# Mutating a helical minibinder against a Ceratobasidium phosphatase domain

The target was a tyrosine-specific protein phosphatase domain-containing protein from the fungus Ceratobasidium sp. AG-Ba, and the sequence used may be just one domain of it.

Target sequence: MAHLTPTQVTQYMAGSNRKLFRSAAPHYKYPPGDEIQNIDDGCAAVLESYNIRVIISLNGEPYDQPSQDRLRGLGIDYHHYPIVDFTAPTIDQLQEMFENYGETPENSAALIHCGAGIGRTGTAVSAIQLYLTGGNTDRAVWEDNGVEREPQFRVLGDLRRLLNPN

The starting design was a minibinder of 69 residues with three helices.

Starting sequence: SFEERYEKLSEEQKKKFFEEMKNVGLEKLRELAKKYEETGGKLSDEEMEEYREIHERLFRVHRNFFLER

This is the structural model for those sequences.
Amino acid sequence: MAHLTPTQVTQYMAGSNRKLFRSAAPHYKYPPGDEIQNIDDGCAAVLESYNIRVIISLNGEPYDQPSQDRLRGLGIDYHHYPIVDFTAPTIDQLQEMFENYGETPENSAALIHCGAGIGRTGTAVSAIQLYLTGGNTDRAVWEDNGVEREPQFRVLGDLRRLLNPN
Amino acid sequence: SFEERYEKLSEEQKKKFFEEMKNVGLEKLRELAKKYEETGGKLSDEEMEEYREIHERLFRVHRNFFLER
Repeated sequence: MAHLTPTQVTQYMAGSNRKLFRSAAPHYKYPPGDEIQNIDDGCAAVLESYNIRVIISLNGEPYDQPSQDRLRGLGIDYHHYPIVDFTAPTIDQLQEMFENYGETPENSAALIHCGAGIGRTGTAVSAIQLYLTGGNTDRAVWEDNGVEREPQFRVLGDLRRLLNPN
Repeated sequence: SFEERYEKLSEEQKKKFFEEMKNVGLEKLRELAKKYEETGGKLSDEEMEEYREIHERLFRVHRNFFLER
């Protein structure tokens, strides 16, 4: 069985026609989780079953080239943002992730993951929700999404202020 | 990055970007988002159309300034 288990983000998605899923990295195992990210037949089947057309990876390492080639052949856009575990994406990176989410075809889905699928993933998920709601989520929501570290909360607070200056 | 692409814009392009962002409707988006969550997704068909149209404007403004330049 492929070890890719997407979970749909349903709250604060503002009725979007672009579904958002989150997960741990493909084949994630503790320990070590991040070194094995190949998109084998099982992972590809999962991606297709959820109609995932965009992947946003915040893991430190990219997928290997055969895996990237496989995604291209499946028509899946792969975007890699190497973020050190327990650190925050920049505002610029969060904006680019929103762009990538927005390029997801209507009635299809995007997937966001990092290593464990918790802190960095939760930060990116919270950013998408901030954009879709016009800055209408708060720290409690971000904590529920798995945001772990103060720099992650800080960048989300900065993003919220940008979207809702009043 | 957004900052890198924004810094490459001319002063006229930057002014146009800010004017288009003002017209996206972020205040209305926040109002509709709040109502959507409070009602469990029970917006009228007209409200849902407006909500999604604002999302598309938000996506389009960014795409038009950075992907088409």

The site on the target combined a helical surface, including Gln95, Phe98, Glu99, Tyr131 and Leu132, with loop residues such as Tyr12, Ala14, Arg18 and Gly134. The binder faced it mainly with its second and third helices.

Every structure and binding outcome here was computed, not measured in the lab. Each step made one mutation in the binder and compared the result with the reference, meaning the best design up to that point.

## Step 1: Position 59

With valine in place of Phe59, predicted binding was worse than that of the reference. From the binder's third helix, the phenylalanine had rested against the target's Arg18, Phe98, Tyr101 and Gly102. The variant could not be placed with confidence. Valine is probably too short to cover a patch that broad, and Phe59 stayed.

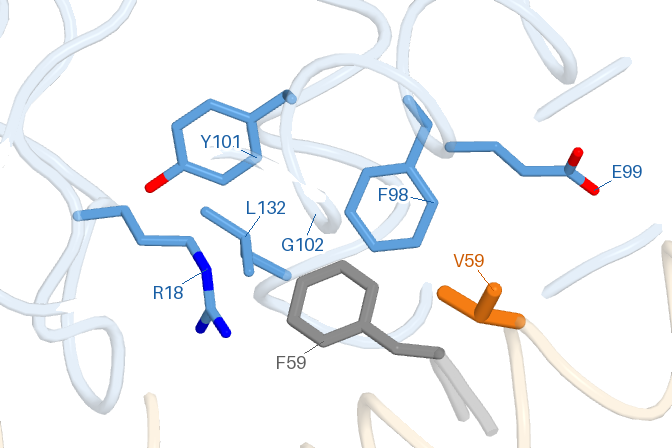
Valine in place of Phe59 near target Arg18, Phe98, Tyr101 and Gly102, with the old side chain gray, the new one orange and target residues blue. Only one of the repeated predictions is pictured each time, with dashes for its possible hydrogen bonds; the discussion ignores those that don't recur across predictions.

## Step 2: Position 37

Alanine in place of Glu37 gave a binder predicted to underperform the reference. This second-helix glutamate had touched the target's Tyr12 and hydrogen bonded to its backbone. No reliable pose emerged for the variant. A methyl group cannot make that bond, which plausibly explains the loss, and the mutation was dropped.

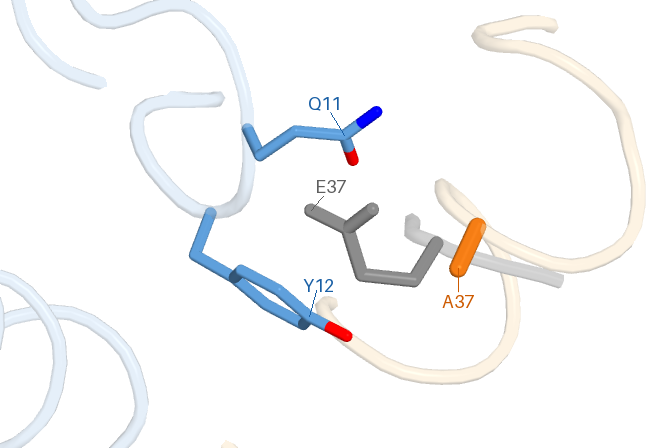
Alanine in place of Glu37, with target Gln11 and Tyr12.

## Step 3: Position 62

With threonine in place of His62, computed affinity barely moved. Both side chains met the target's Gln95 from the third helix, although binder Arg52 lost its hydrogen bond to the backbone of target Gly15. A smaller polar residue seemed adequate in this design, but with nothing gained, the histidine remained.

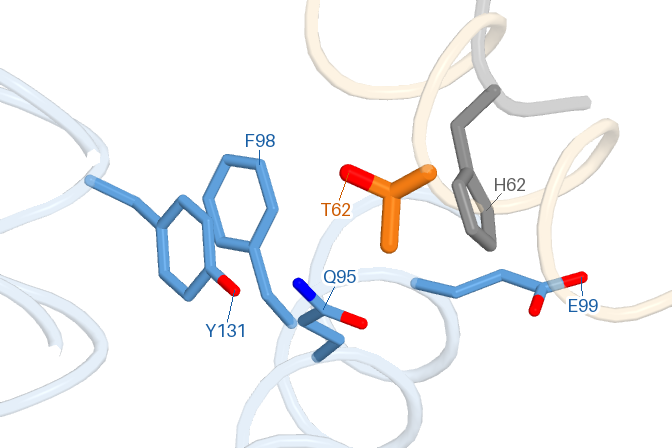
Threonine in place of His62, with target Gln95, Phe98, Glu99 and Tyr131.

## Step 4: Position 37

Glycine in place of Glu37 was a probable impairment, according to the prediction. The glutamate had bonded to the backbone of target Tyr12, and the variant's placement was uncertain. Glycine can loosen a helix, but helix-friendly alanine had also fallen short, so the missing side chain is the likelier shared cause. Glu37 was retained.

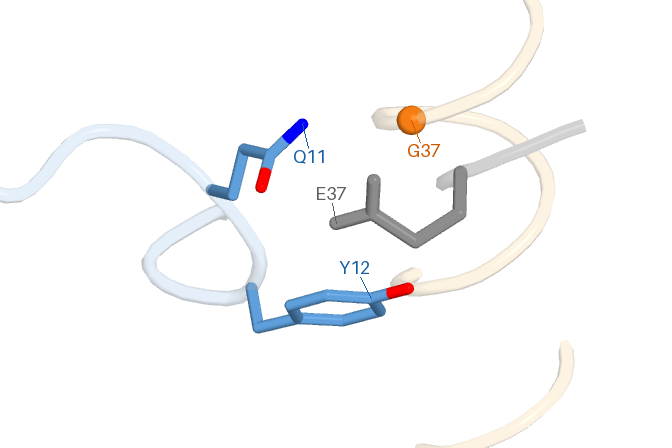
Glycine in place of Glu37, beside target Gln11 and Tyr12.

## Step 5: Position 56

As long as it carried alanine in place of Glu56, the binder was expected to underperform the reference. This third-helix glutamate had formed a salt bridge with target Arg18 while sitting near the like charge of target Glu106. The variant had no dependable pose. The attraction apparently outweighed the repulsion, and Glu56 stayed.

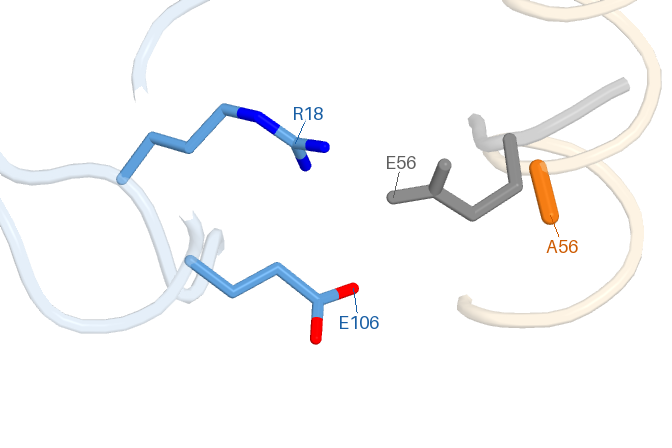
Alanine in place of Glu56, laid onto the earlier design's pose, with target Arg18 and Glu106.

## Step 6: Position 3

With asparagine in place of Glu3, modelled binding moved upward. The glutamate, early in the first helix, had made no consistent target contact. Asparagine touched the target's Asp92, and binder Arg5 gained a salt bridge with target Glu96. Removing a negative charge may have let this end approach an acidic surface. The variant became the reference.

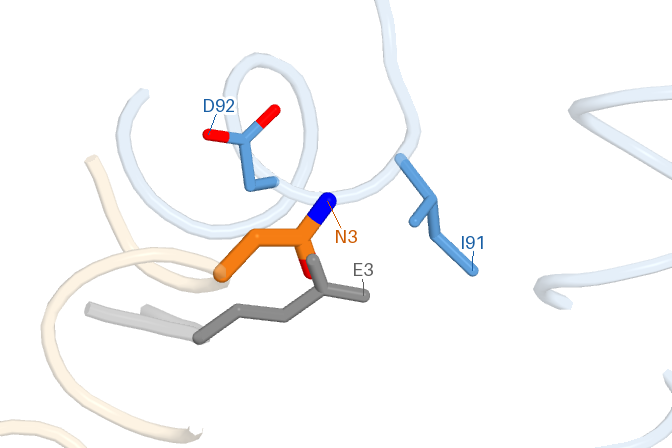
Asparagine in place of Glu3, with target Ile91 and Asp92.

## Step 7: Position 30

With isoleucine in place of Arg30, predicted binding was far worse than that of the reference. Reaching from the second helix, the arginine had hydrogen bonded to the backbones of target Gly134 and Leu163 and lain against Asn164. The variant found no convincing position. Isoleucine lacks both the length and the hydrogen bond donors that this spot appears to need, and it was discarded.

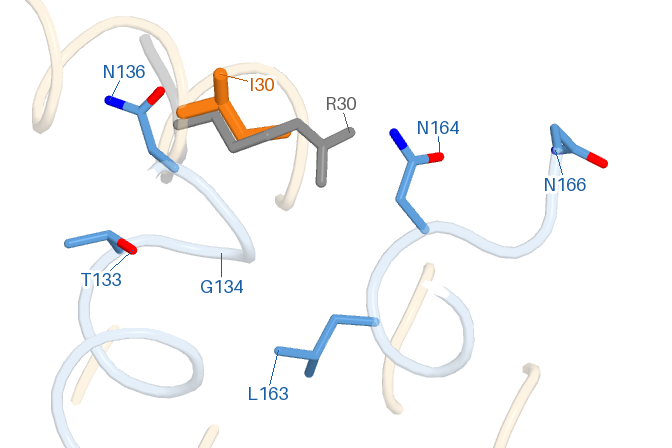
Isoleucine in place of Arg30, with target residues including Gly134, Asn136, Leu163 and Asn164.

## Step 8: Position 48

Tyrosine in place of Met48 produced a binder computed to underperform the reference. The methionine, on the third helix, had only grazed target Gly15, and the variant's pose was uncertain. So slight a contact does not explain the result, though a rigid ring may fit less easily than a flexible chain. Met48 was kept.

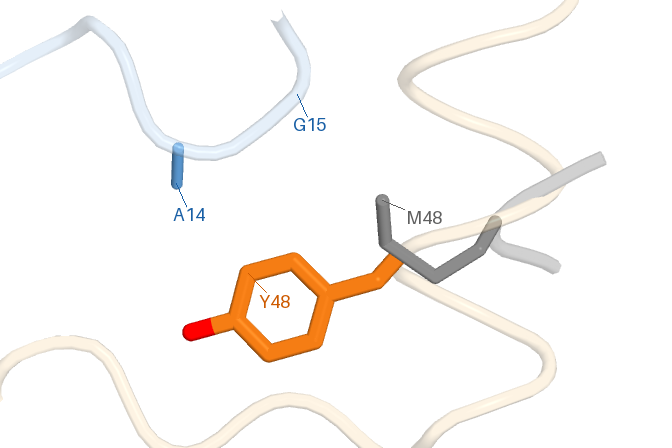
Tyrosine in place of Met48, near target Ala14 and Gly15.

## Step 9: Position 56

With methionine in place of Glu56, predicted affinity fell sharply. The variant could not be positioned reliably. Methionine roughly matches glutamate in length but has no charge to pair with target Arg18. Together with the alanine result, this suggested that filling the space was not enough. The reference stood.

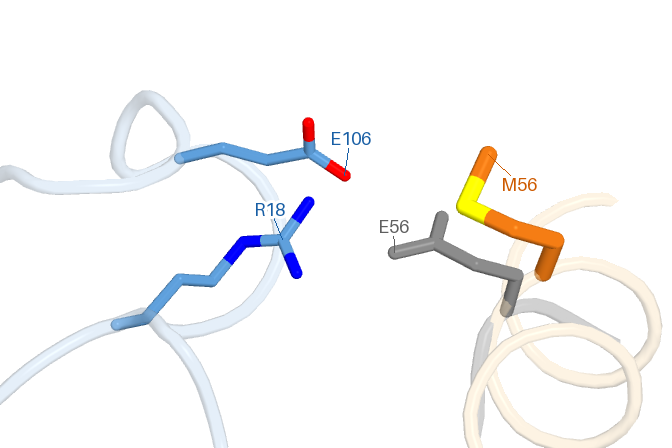
Methionine in place of Glu56, overlaid on the earlier design's pose, with target Arg18 and Glu106.

## Step 10: Position 55

Leucine in place of His55 was a probable improvement, and a large one in the prediction. The third-helix histidine had touched target Leu132 and hydrogen bonded to its backbone. Leucine nestled against target Gly15 and Leu132, while binder Tyr51 took up a bond to the Leu132 backbone. The position seems to suit a nonpolar side chain, with a neighbor meeting the polar need.

Binder Phe18 and His62 also gained contacts with target Leu162 and Gln95, respectively, while binder Ser1, Phe2 and Arg5 lost theirs. This design, carrying Asn3 and Leu55, became the reference.

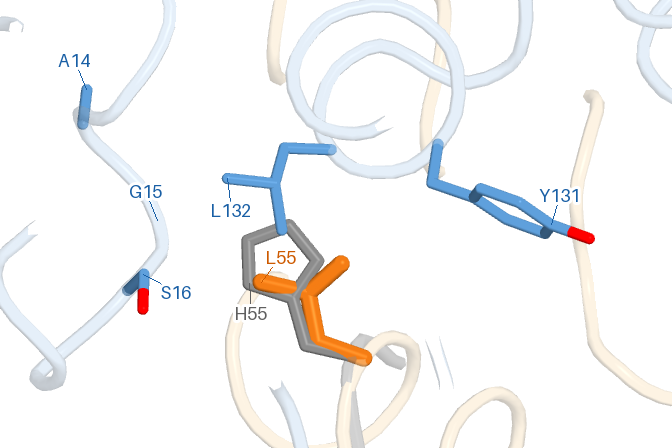
Leucine in place of His55, with target Ala14, Gly15, Ser16, Tyr131 and Leu132.

## Step 11: Position 63

Given valine in place of Arg63, the binder was expected to trail the reference by a wide margin. The third-helix arginine had only brushed target Glu99, and valine made no lasting contact. The binder's first residues gained contacts, but its Phe18, His62 and Phe66 lost some. A positive charge may matter near this acidic surface, and valine also favors helices less. Arg63 stayed.

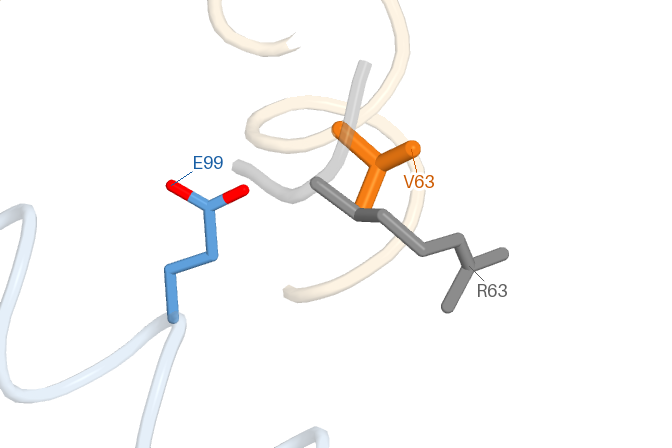
Valine in place of Arg63, with target Glu99.

## Step 12: Position 24

With glycine in place of Val24, modelled binding moved steeply downward. Neither residue had a steady target contact from this first-helix position. Binder Glu37 regained its bond to target Tyr12, but binder Leu29, Arg30 and Leu58 lost contacts with target Gly134, Asn164 and Phe98, respectively. The effect was presumably indirect, perhaps through a looser binder fold. The valine was retained.

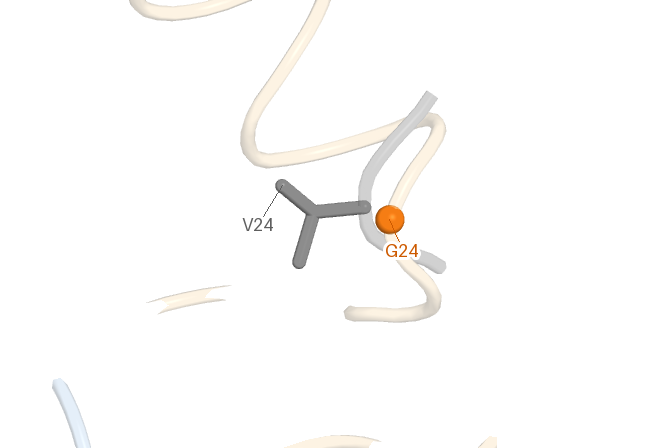
Glycine in place of Val24, with no target residue close enough to be drawn.

## Step 13: Position 62

With tyrosine in place of His62, predicted binding was much worse than that of the reference. By now the histidine touched target Gln95, Phe98, Glu99 and Tyr131, and hydrogen bonded to Tyr131. Tyrosine kept only Glu99, and binder Phe18, Leu26 and Leu58 lost contacts as Ser1 and Phe2 gained some. Since threonine had been tolerated in an earlier design, excess bulk is a reasonable explanation. His62 remained.

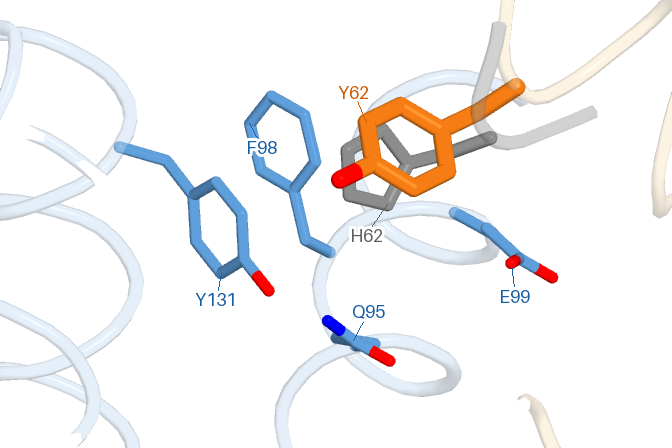
Tyrosine in place of His62, among target Gln95, Phe98, Glu99 and Tyr131.

## Step 14: Position 58

Phenylalanine in place of Leu58 gave a binder computed to underperform the reference badly. Both residues met target Phe98 and Tyr131 from the third helix. However, binder His62 lost target Phe98, and binder Phe18 and Leu26 lost target Leu162 and Leu163. The larger ring may have wedged its neighbors away, which new contacts from binder Phe2 and Arg5 did not offset. Leu58 was kept.

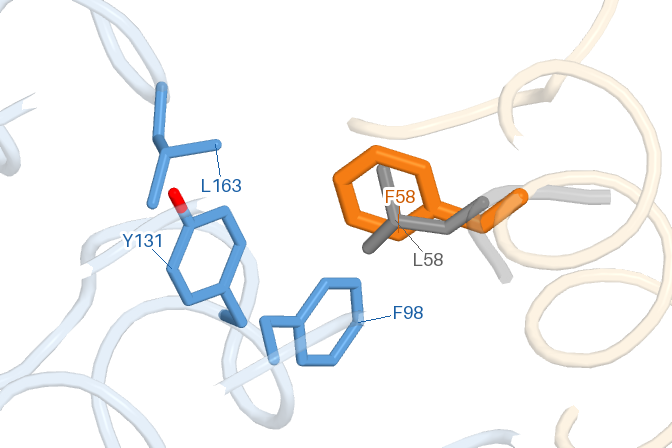
Phenylalanine in place of Leu58, with target Phe98, Tyr131 and Leu163.

## Step 15: Position 52

With lysine in place of Arg52, predicted affinity rose. The third-helix arginine had skimmed target Gly15 and Asn17, whereas lysine had no steady partner. Binder Arg30 gained contact with target Asn136 and binder Arg63 with target Glu99, while binder Leu29 lost target Gly134. These shifts do not clearly explain the gain, though the slimmer cation may have let the binder settle differently. Lys52 joined Asn3 and Leu55 in the new reference.

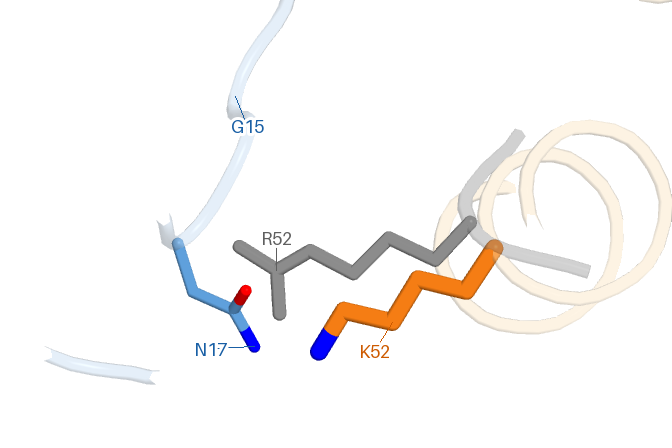
Lysine in place of Arg52, near target Gly15 and Asn17.

## Step 16: Position 56

Methionine in place of Glu56, now tried on the updated reference, was predicted to be a severe impairment. The glutamate had still been paired with target Arg18, and the variant again lacked a trustworthy pose. The intervening mutations had apparently not relieved the need for that charge, so Glu56 stayed.

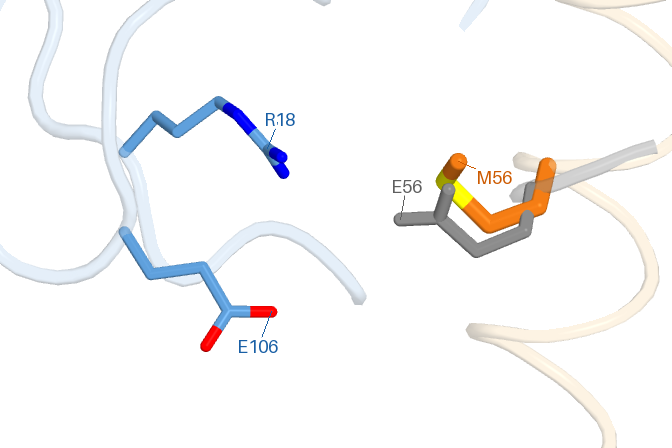
Methionine in place of Glu56, with target Arg18 and Glu106.

## Step 17: Position 51

With phenylalanine in place of Tyr51, the binder was expected to fall short of the reference. The third-helix ring still lay against target Ala14, but the hydrogen bond to the backbone of target Leu132 disappeared, and binder Phe66 lost target Glu99. The two side chains differ only by a hydroxyl, so that bond was probably worth keeping. Tyr51 remained.

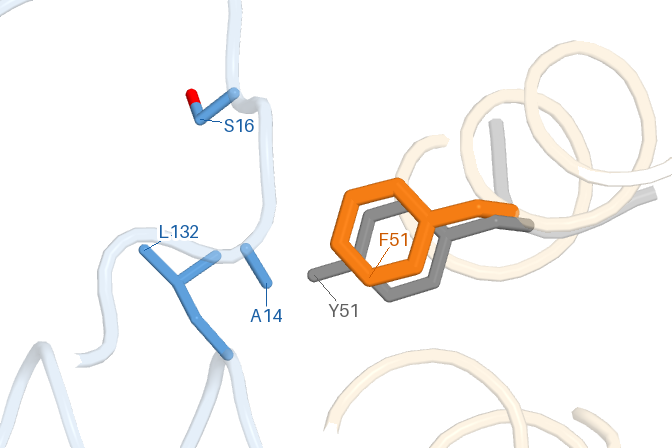
Phenylalanine in place of Tyr51, with target Ala14, Ser16 and Leu132.

## Step 18: Position 26

With methionine in place of Leu26, modelled binding moved far downward. The second-helix leucine had rested against target Leu163. Methionine kept that contact and added target Gly134, but binder Arg63 and Phe66 both lost target Glu99. A local gain may have tilted the binder away from the other end of the site. The mutation was not carried forward.

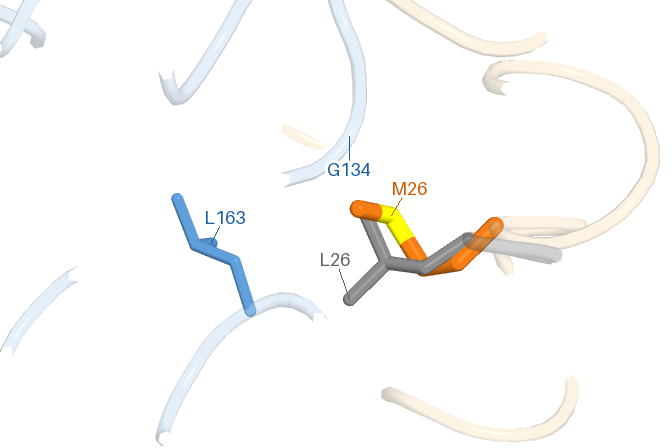
Methionine in place of Leu26, with target Gly134 and Leu163.

## The resulting design

The best design came from step 15, with asparagine in place of Glu3, lysine in place of Arg52 and leucine in place of His55. Its predicted binding was far better than that of the starting design, and its interface was modelled with confidence. Of the three new residues, only Leu55 held a steady target contact in that structure.

Final sequence: SFNERYEKLSEEQKKKFFEEMKNVGLEKLRELAKKYEETGGKLSDEEMEEYKEILERLFRVHRNFFLER

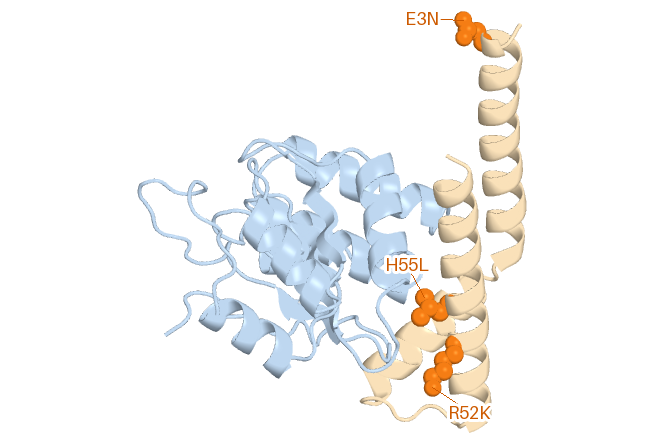
The whole final complex, with the target pale blue, the binder pale orange and the side chains that differ from the start as orange spheres.

## What this target wants from a binder

The predictions favored a closely fitted nonpolar center: binder Leu55 against target Leu132, Leu58 against target Phe98 and Tyr131, and the broad ring of Phe59 across target Arg18, Phe98, Tyr101 and Gly102. Leucine also suited binder position 26, beside target Leu163.

Around that center, they favored side chains able to hydrogen bond to the target's backbone: binder Arg30 to Gly134 and Leu163, Glu37 to Tyr12, and Tyr51 to Leu132. They also favored complementary charges, with binder Glu56 facing target Arg18 and binder Arg63 near target Glu99 and Glu103. Binder position 62 suited a modest polar residue such as histidine. At the margins, neutral asparagine was preferred to glutamate at binder position 3, and lysine to arginine at 52.

The changes to avoid, by these predictions, were stripping away those polar groups, shrinking Phe59, putting larger rings at binder positions 48, 58 or 62, and using methionine at 26. Even binder Val24, with no steady target contact, was better left in place than reduced to glycine.